# Designing a minibinder for a DUF5667 domain-containing protein

The target is a DUF5667 domain-containing protein from Candidatus Kerfeldbacteria.

Target sequence: MKKFIYPFLAFFVVLYLLFSYNEATKDDQGKVLSYSTTAEEKVLTPEELNQQYEEAIQGVANVMTALTAPVDSKSAISERLSAIKQLEETILEQKVPAQYQNLHLKLISLLADLQNPLVIQNSSSSPDYQIDFNTVKEGIDNLKTEYPWLSTH

Starting binder sequence: YSEDEYAMKMAYYSLRKEIRDNGDFEKFVDLALLTNDDQYEVYKKSKNKEEFIENIKELIEKKKSQ

Predicted complex (target, then binder):
Amino acid sequence: MKKFIYPFLAFFVVLYLLFSYNEATKDDQGKVLSYSTTAEEKVLTPEELNQQYEEAIQGVANVMTALTAPVDSKSAISERLSAIKQLEETILEQKVPAQYQNLHLKLISLLADLQNPLVIQNSSSSPDYQIDFNTVKEGIDNLKTEYPWLSTH
Amino acid sequence: YSEDEYAMKMAYYSLRKEIRDNGDFEKFVDLALLTNDDQYEVYKKSKNKEEFIENIKELIEKKKSQ
């Protein structure tokens, strides 16, 4: 990456915000909604939350489909696992609208189904590169059918 | 999913990510070996997300000692 300074600055800004939230949450739990509002965080309407989620997720299913391609080496597994890690981070950081809780859980579960056999083979002294991802690919395809906007990116 | 099941499963995936990010790769492989059926059976016997996570950790340790 050519802009190493910005990731470090963003990291420290996130830490600073976490310290601010930690001070607000040291009191009783009855103030949880209050500190979210006082931290100048804008409360999203349900429609704004839906749109934010859809924009964040719309490309994820296509990337996951690409990650069902065969692997043929330990270095290919390592590269695949790195891509899966980034996708997991994207999924898990989202604020999830109530209507999309089922979708969200299916996405992270399918991503774990991609990840698990690769982790197992990556830890093996005798890896088996013939990993069958067809069930995961079918699961992703079913989500794209159920949520057509996952495919519009 | 029920609200409780959603919270339990999301806690599980957050634990998974935390274990990987902390570099506890032996424990991460152990999690990768759990089946969806294993996870569902733990969910059924758990009252909340904290108990679910403790039961997942217990199951991993039990499978190691076999």

All structures and binding effects here are predicted by computation, and none is measured.

## The binder's periphery and the site around target Glu88

Problem: With alanine in place of binder Lys49, how well is the design expected to bind?

Solution: Probably better than before, and this variant becomes the current lead. Position 49, in helix 4, makes no lasting contact with the target as either residue, so the contacts do not explain the gain.

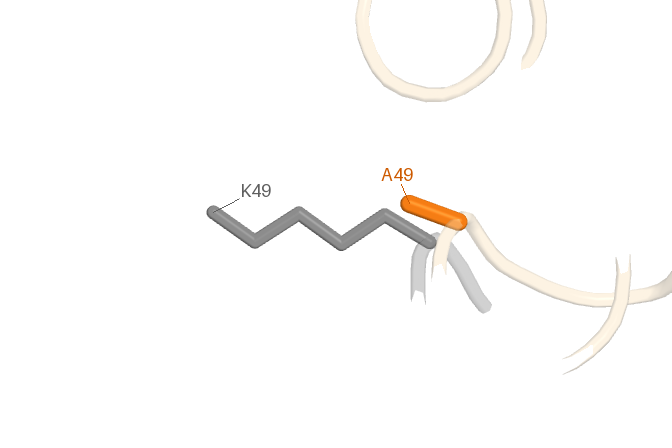
Alanine (orange) in place of binder Lys49 (gray), with no target residue (blue in close-ups) near enough to draw. Each close-up shows one of several predicted models, with close polar atoms joined by dashes; only those that persist from model to model count as bonds in the text.

Problem: Would lysine in place of binder Arg20 strengthen the predicted grip on the target?

Solution: No, it greatly weakens the modelled grip, so Arg20 stays. This helix 1 arginine lies against target Lys85 and forms a salt bridge with target Glu88. Lysine keeps the bridge but trades Lys85 for a hydrogen bond and packing with target Gln115. The binder shifts, and its Ala32 leaves target Val119. Preserving the charge is apparently not enough.

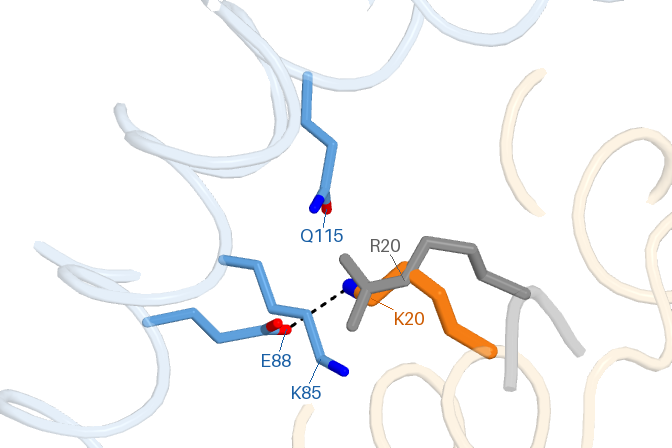
Lysine in place of binder Arg20, with target Lys85, Glu88 and Gln115.

## Helices 1 and 2 against the target

Problem: Asparagine in place of binder Ala32: keep or toss, going by predicted binding?

Solution: Toss; computed binding worsens sharply. Ala32, in helix 2, nestles against target Asn116, Val119 and Ile120. Asparagine hydrogen-bonds to Asn116 but gives up that packing, and as the binder moves, its Leu33 also leaves Ile120. A larger, polar group seems ill suited to this mostly nonpolar patch.

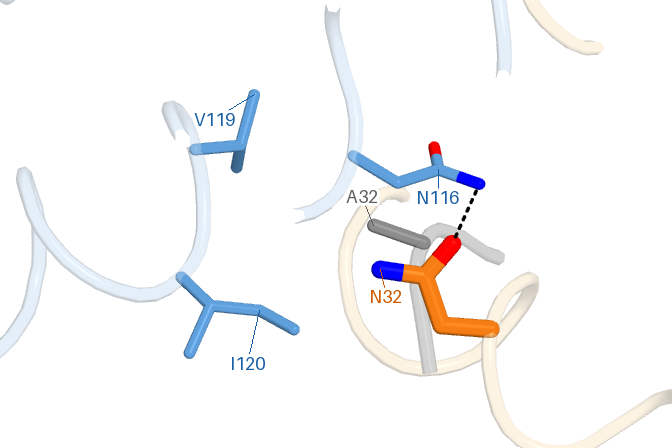
Asparagine in place of binder Ala32, with target Asn116, Val119 and Ile120.

Problem: Would leucine in place of binder Tyr6, with lysine in place of Arg20, help or hurt the modelled interaction?

Solution: Hurt, and badly, by the prediction; neither is kept. In the current lead, Tyr6 of helix 1 rests on target Gln101 and Leu105, while Arg20 pairs with target Glu88. The variant cannot be placed reliably, so its contacts are unknown. Lys20 is already damaging alone, which leaves leucine's effect open.

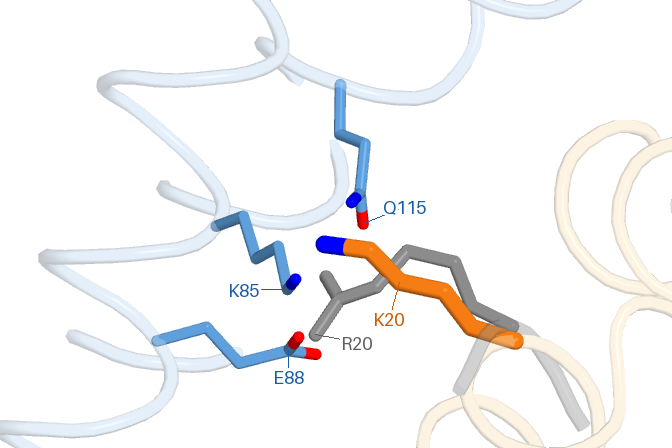
Lysine in place of binder Arg20, overlaid on the current lead's pose, with target Lys85, Glu88 and Gln115.

Problem: Does histidine in place of binder Phe28, with glutamine in place of Asn36, reduce predicted binding?

Solution: Yes, predicted binding drops steeply, and both are discarded. Phe28 in helix 2 lies against target Gln115 and Val119; histidine retains only Val119. Asn36 in helix 3 just grazes target Asp113, whereas glutamine, in a shifted pose, hydrogen-bonds to target Ser109 and Asp113 and touches Ala112. Binder Tyr13 loses its own hydrogen bond to Ser109. The new polar contacts may not repay what is lost, though the mutations cannot be judged separately.

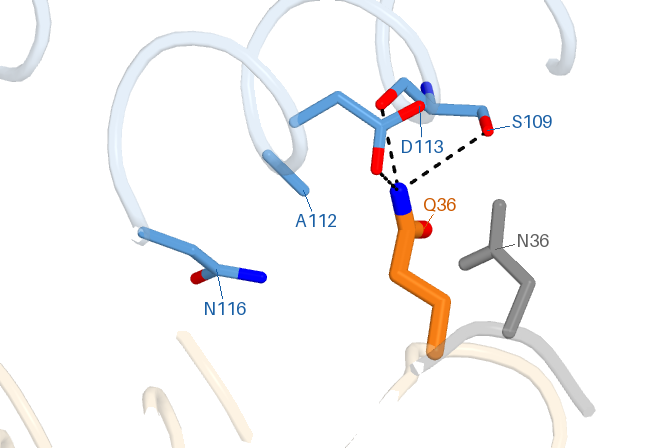
Glutamine in place of binder Asn36, the earlier binder overlaid on the new pose, with target Ser109, Ala112, Asp113 and Asn116.

Problem: With glutamate in place of binder Lys17 and valine in place of Ala32, how well is the design expected to bind?

Solution: Probably far less well, so the current lead stands. Lys17 in helix 1 lies along target Glu88, Glu89 and Leu92. Glutamate still reaches Leu92 but puts a negative charge beside both acids. Valine keeps alanine's contacts, although binder Phe28 loses target Gln115. Repulsion is a plausible cause, and valine's bulk may contribute.

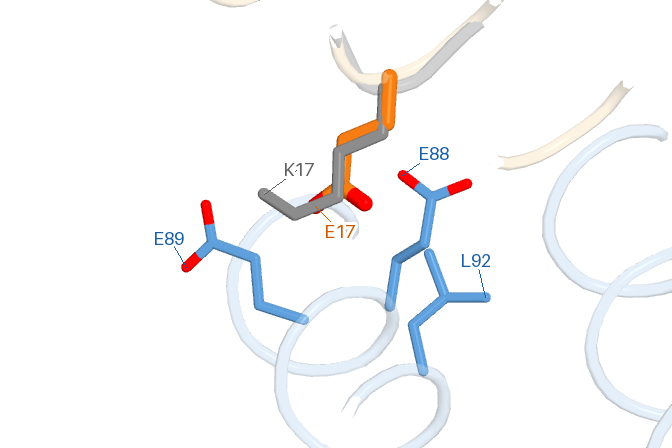
Glutamate in place of binder Lys17, with target Glu88, Glu89 and Leu92.

Problem: Would methionine in place of binder Lys9, with proline in place of Ala32, strengthen the predicted grip?

Solution: No, the computed grip is much weaker, and neither is retained. Methionine in helix 1 leans on target Leu105 as lysine does. Proline loses alanine's hold on target Asn116, Val119 and Ile120, and the binder shifts, taking its Leu33 off Ile120. Because proline tends to distort helices, it is the likelier cause.

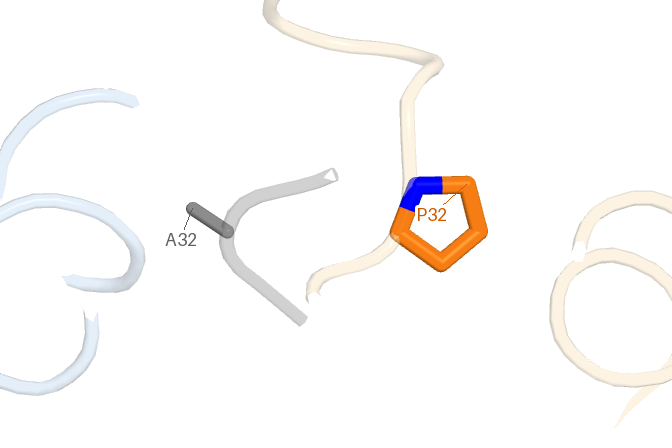
Proline in place of binder Ala32, the earlier binder overlaid on the new pose, with no target residue near enough to draw.

Problem: Histidine in place of binder Ala32: keep or toss, on predicted binding?

Solution: Toss; modelled binding is far worse. Histidine touches and hydrogen-bonds to target Asn116 but loses target Val119 and Ile120. In the altered pose, binder Phe28 leaves target Gln115 and binder Leu33 leaves Ile120. As with asparagine, this suggests that a small side chain matters more here than a hydrogen bond.

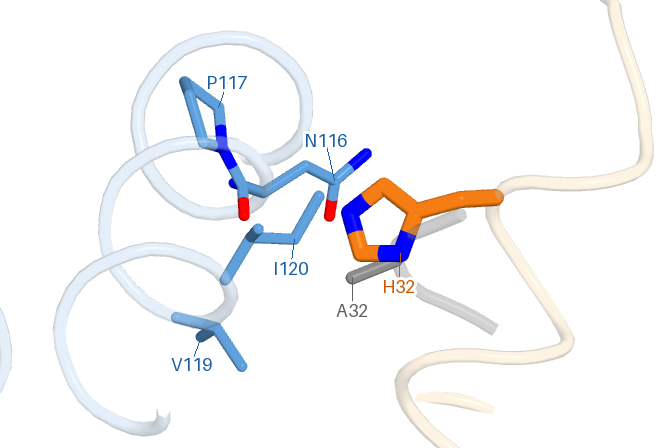
Histidine in place of binder Ala32, with target Asn116, Pro117, Val119 and Ile120.

## The aromatic and charged positions of helix 1

Problem: Would phenylalanine in place of binder Tyr6, with lysine in place of Arg16, help or hurt the modelled interaction?

Solution: Hurt, with a large predicted loss, so both are dropped. In the current lead, Tyr6 meets target Gln101 and Leu105, and Arg16 hydrogen-bonds to target Gln115 and Asn116. No dependable arrangement emerges for the variant. Lysine may fail to reproduce arginine's broad hydrogen bonding, but the missing tyrosine hydroxyl could also matter.

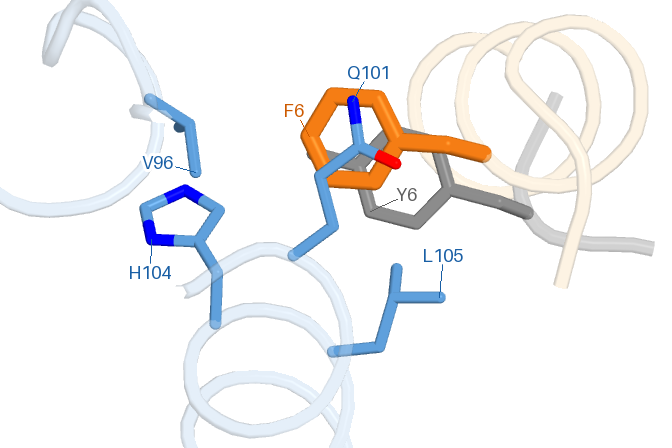
Phenylalanine in place of binder Tyr6, with target Val96, Gln101, His104 and Leu105.

Problem: Does tyrosine in place of binder Arg20 reduce predicted binding?

Solution: No, computed binding holds about level, and the current lead keeps arginine. Tyrosine loses the salt bridge to target Glu88, stays against target Lys85 and reaches target Val119. The binder shifts: its Asp21 pairs with Lys85 and its Val29 meets target Ile120, while its Ala32 and Leu33 lose packing. The Glu88 bridge thus appears replaceable, perhaps because other contacts compensate.

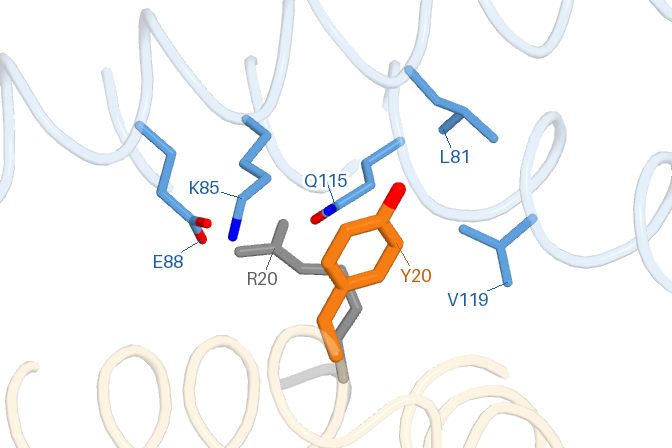
Tyrosine in place of binder Arg20, with target Lys85, Glu88, Gln115 and Val119.

## Around target Asn116 and Ile120

Problem: With glutamate in place of binder Arg16 and alanine in place of Leu33, how well is the design expected to bind?

Solution: Probably much less well, and neither carries forward. Glutamate keeps a hydrogen bond to target Asn116 but not Gln115, while alanine in helix 2 loses leucine's contact with target Ile120. The pose changes, and binder Tyr13 moves from target Ser109 to Glu88. The charge reversal, the lost packing or both could be responsible.

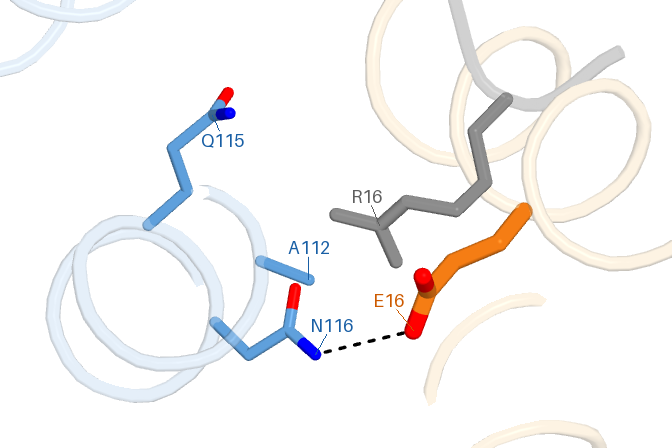
Glutamate in place of binder Arg16, with target Ala112, Gln115 and Asn116.

Problem: Would phenylalanine in place of binder Leu15, with lysine in place of Leu33, strengthen the predicted grip?

Solution: Yes, predicted binding strengthens, and both join Ala49 in the current lead. Position 15 in helix 1 has no persistent target contact before or after. Lysine rests on target Ile120 as leucine does, presumably through its hydrocarbon stem, and binder Val29 now meets target Val119. Helix 2 may sit more snugly, but neither mutation can be credited alone.

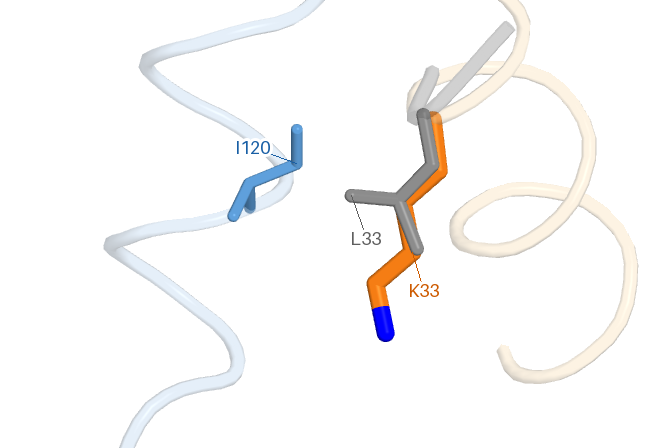
Lysine in place of binder Leu33, with target Ile120.

## Along helix 1 and the N-terminal loop

Problem: Asparagine in place of binder Asp21: keep or toss, judging by computed binding?

Solution: Toss; predicted binding worsens. Asp21 in helix 1 sits near the like charge of target Glu89, and asparagine replaces that repulsion with a hydrogen bond. Elsewhere, binder Met10 and Arg16 gain contacts, but binder Tyr13 loses its hydrogen bond to target Ser109 and binder Lys17 leaves target Glu88. Those losses may outweigh the local repair.

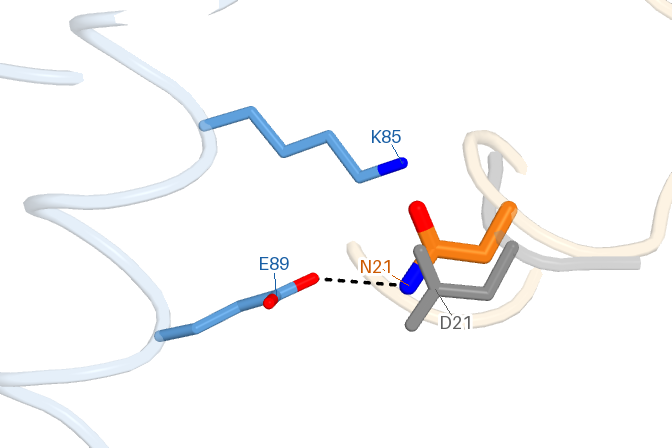
Asparagine in place of binder Asp21, with target Lys85 and Glu89.

Problem: Would phenylalanine in place of binder Tyr1, with alanine in place of Asp21, help or hurt the modelled interaction?

Solution: Neither, really, in the prediction, so the current lead is unchanged. Tyr1, in the N-terminal loop, touches target Asn102 and Leu105; phenylalanine keeps only Leu105. Alanine removes the like charge near target Glu89 without forming a contact, and binder Val29 slips off target Val119. Small gains and losses may cancel.

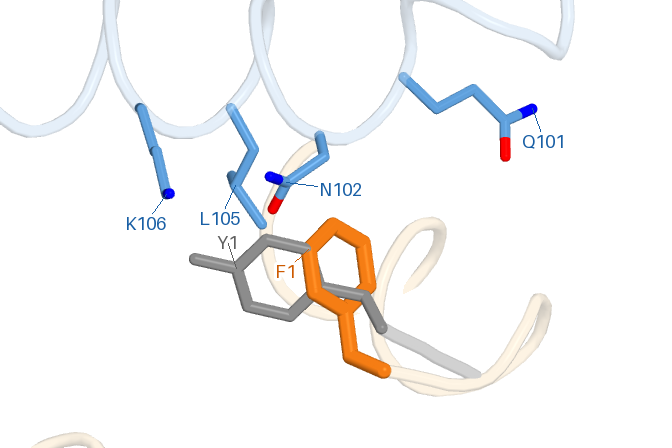
Phenylalanine in place of binder Tyr1, with target Gln101, Asn102, Leu105 and Lys106.

Problem: Does phenylalanine in place of both binder Tyr13 and Arg16 reduce predicted binding?

Solution: Yes, the computed loss is large, and both are rejected. Tyr13 in helix 1 lies against target Ile108 and Ser109, hydrogen-bonding to the serine, while Arg16 bonds to target Gln115 and Asn116. The variant's placement is too uncertain to interpret. Phenylalanine's side chain cannot form these hydrogen bonds, which may explain the loss.

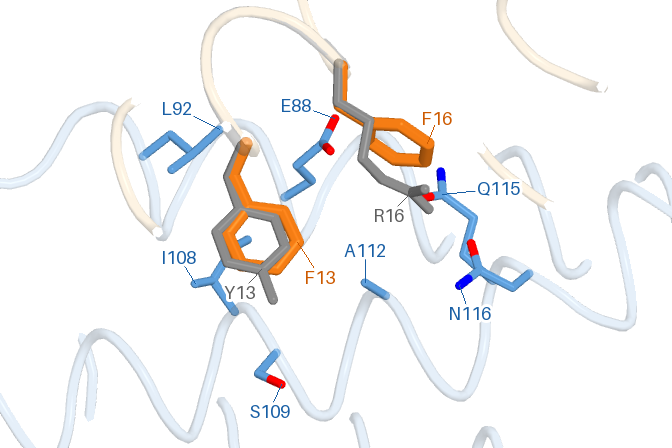
Phenylalanine in place of binder Tyr13 and Arg16, overlaid on the current lead's pose, with target Ile108, Ser109, Gln115 and Asn116.

Problem: With tryptophan in place of binder Tyr6 and alanine in place of Glu18, how well is the design expected to bind?

Solution: Probably about as well as before, and neither is adopted. In a shifted pose, tryptophan keeps tyrosine's contacts with target Gln101 and Leu105, adds target Val96 and hydrogen-bonds to the Gln101 backbone. Position 18 in helix 1 has no stable target contact either way. The extra contacts bring no evident predicted benefit.

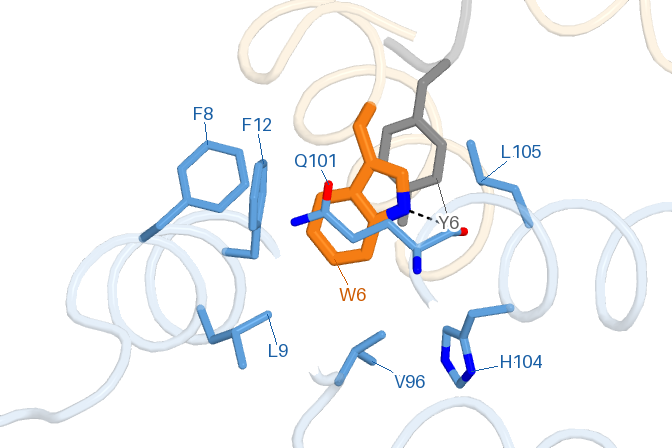
Tryptophan in place of binder Tyr6, with target Val96, Gln101, His104 and Leu105.

Problem: Would proline in place of binder Tyr1, with arginine in place of Ser14, strengthen the predicted grip?

Solution: Yes, modelled binding improves, and this variant becomes the current lead. Proline preserves tyrosine's contacts with target Asn102 and Leu105. Ser14 in helix 1 has no lasting target contact, and arginine only brushes target Leu92. Proline might stiffen the loop, or arginine might complement the target's nearby acids, but the contacts do not settle the cause.

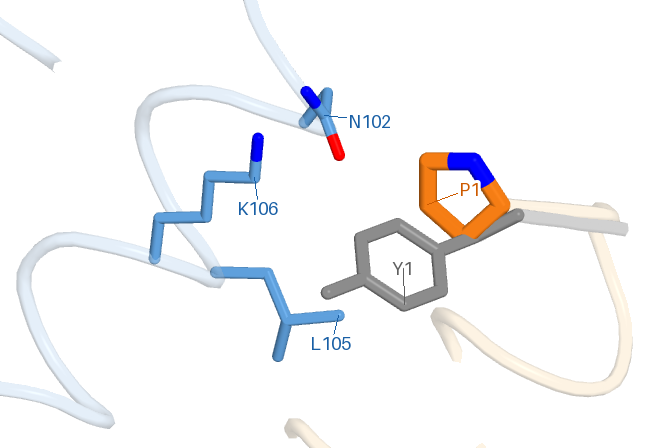
Proline in place of binder Tyr1, with target Asn102, Leu105 and Lys106.

Problem: Valine in place of binder Ile19: keep or toss, on predicted binding?

Solution: Either. Computed binding is essentially unaffected, and Ile19 stays. Neither residue at this helix 1 position engages the target consistently, which fits the neutral result.

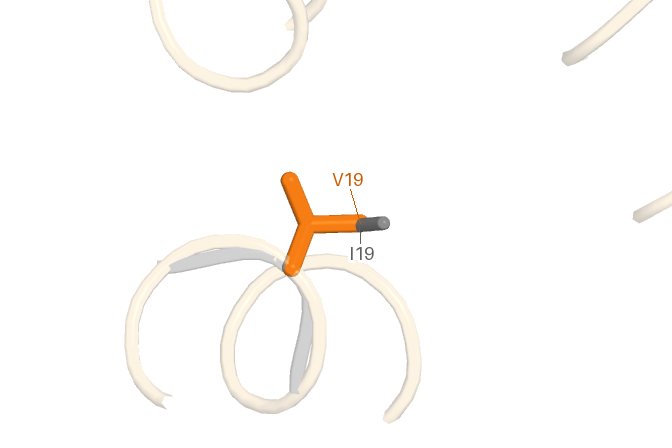
Valine in place of binder Ile19, the earlier binder overlaid on the new pose, with no target residue near enough to draw.

## The whole interface

The best design has proline in place of Tyr1, arginine in place of Ser14, phenylalanine in place of Leu15, lysine in place of Leu33 and alanine in place of Lys49. It is predicted to bind far better than the starting binder, with a confidently modelled interface.

Final binder sequence: PSEDEYAMKMAYYRFRKEIRDNGDFEKFVDLAKLTNDDQYEVYKKSKNAEEFIENIKELIEKKKSQ

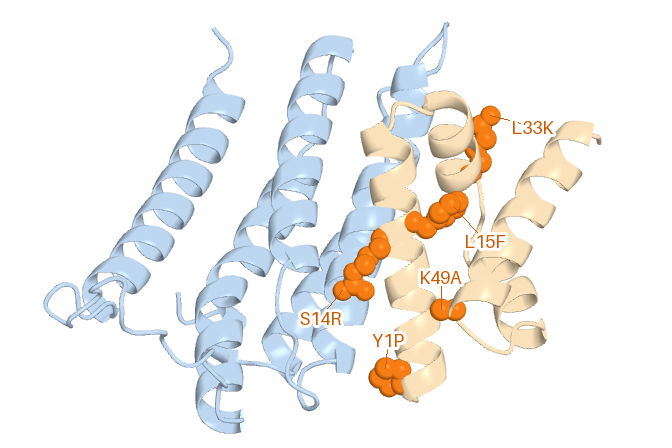
The final complex, with the target pale blue, the binder pale orange and side chains that differ from the start as orange spheres.

The predictions favor a binder whose helix 1 follows the target's changing chemistry. Binder Tyr6, Lys9 and Met10, joined by Pro1, supply rings and hydrocarbon surface around target Leu105, and tryptophan also appears tolerated at position 6. Binder Tyr13 covers target Leu105, Ile108 and Ala112 and hydrogen-bonds to Ser109. Binder Arg16 bonds to target Gln115 and Asn116; every variant replacing it fares far worse, though always alongside another mutation. Near target Glu88 and Glu89, the favored binder residues are lysine at 17 and arginine or tyrosine at 20.

On helix 2, the predictions favor close packing against target Val119 and Ile120: aromatic Phe28, nonpolar Val29, small Ala32 and a long side chain such as lysine at 33. Positions with little or no target contact also deserve attention, since every improved variant changes one.

The predictions argue against enlarging binder Ala32, against lysine at 20 or asparagine at 21 and, less certainly, against acids at 16 or 17. They also discourage adding a hydrogen bond at the expense of existing packing or of the bond between binder Tyr13 and target Ser109.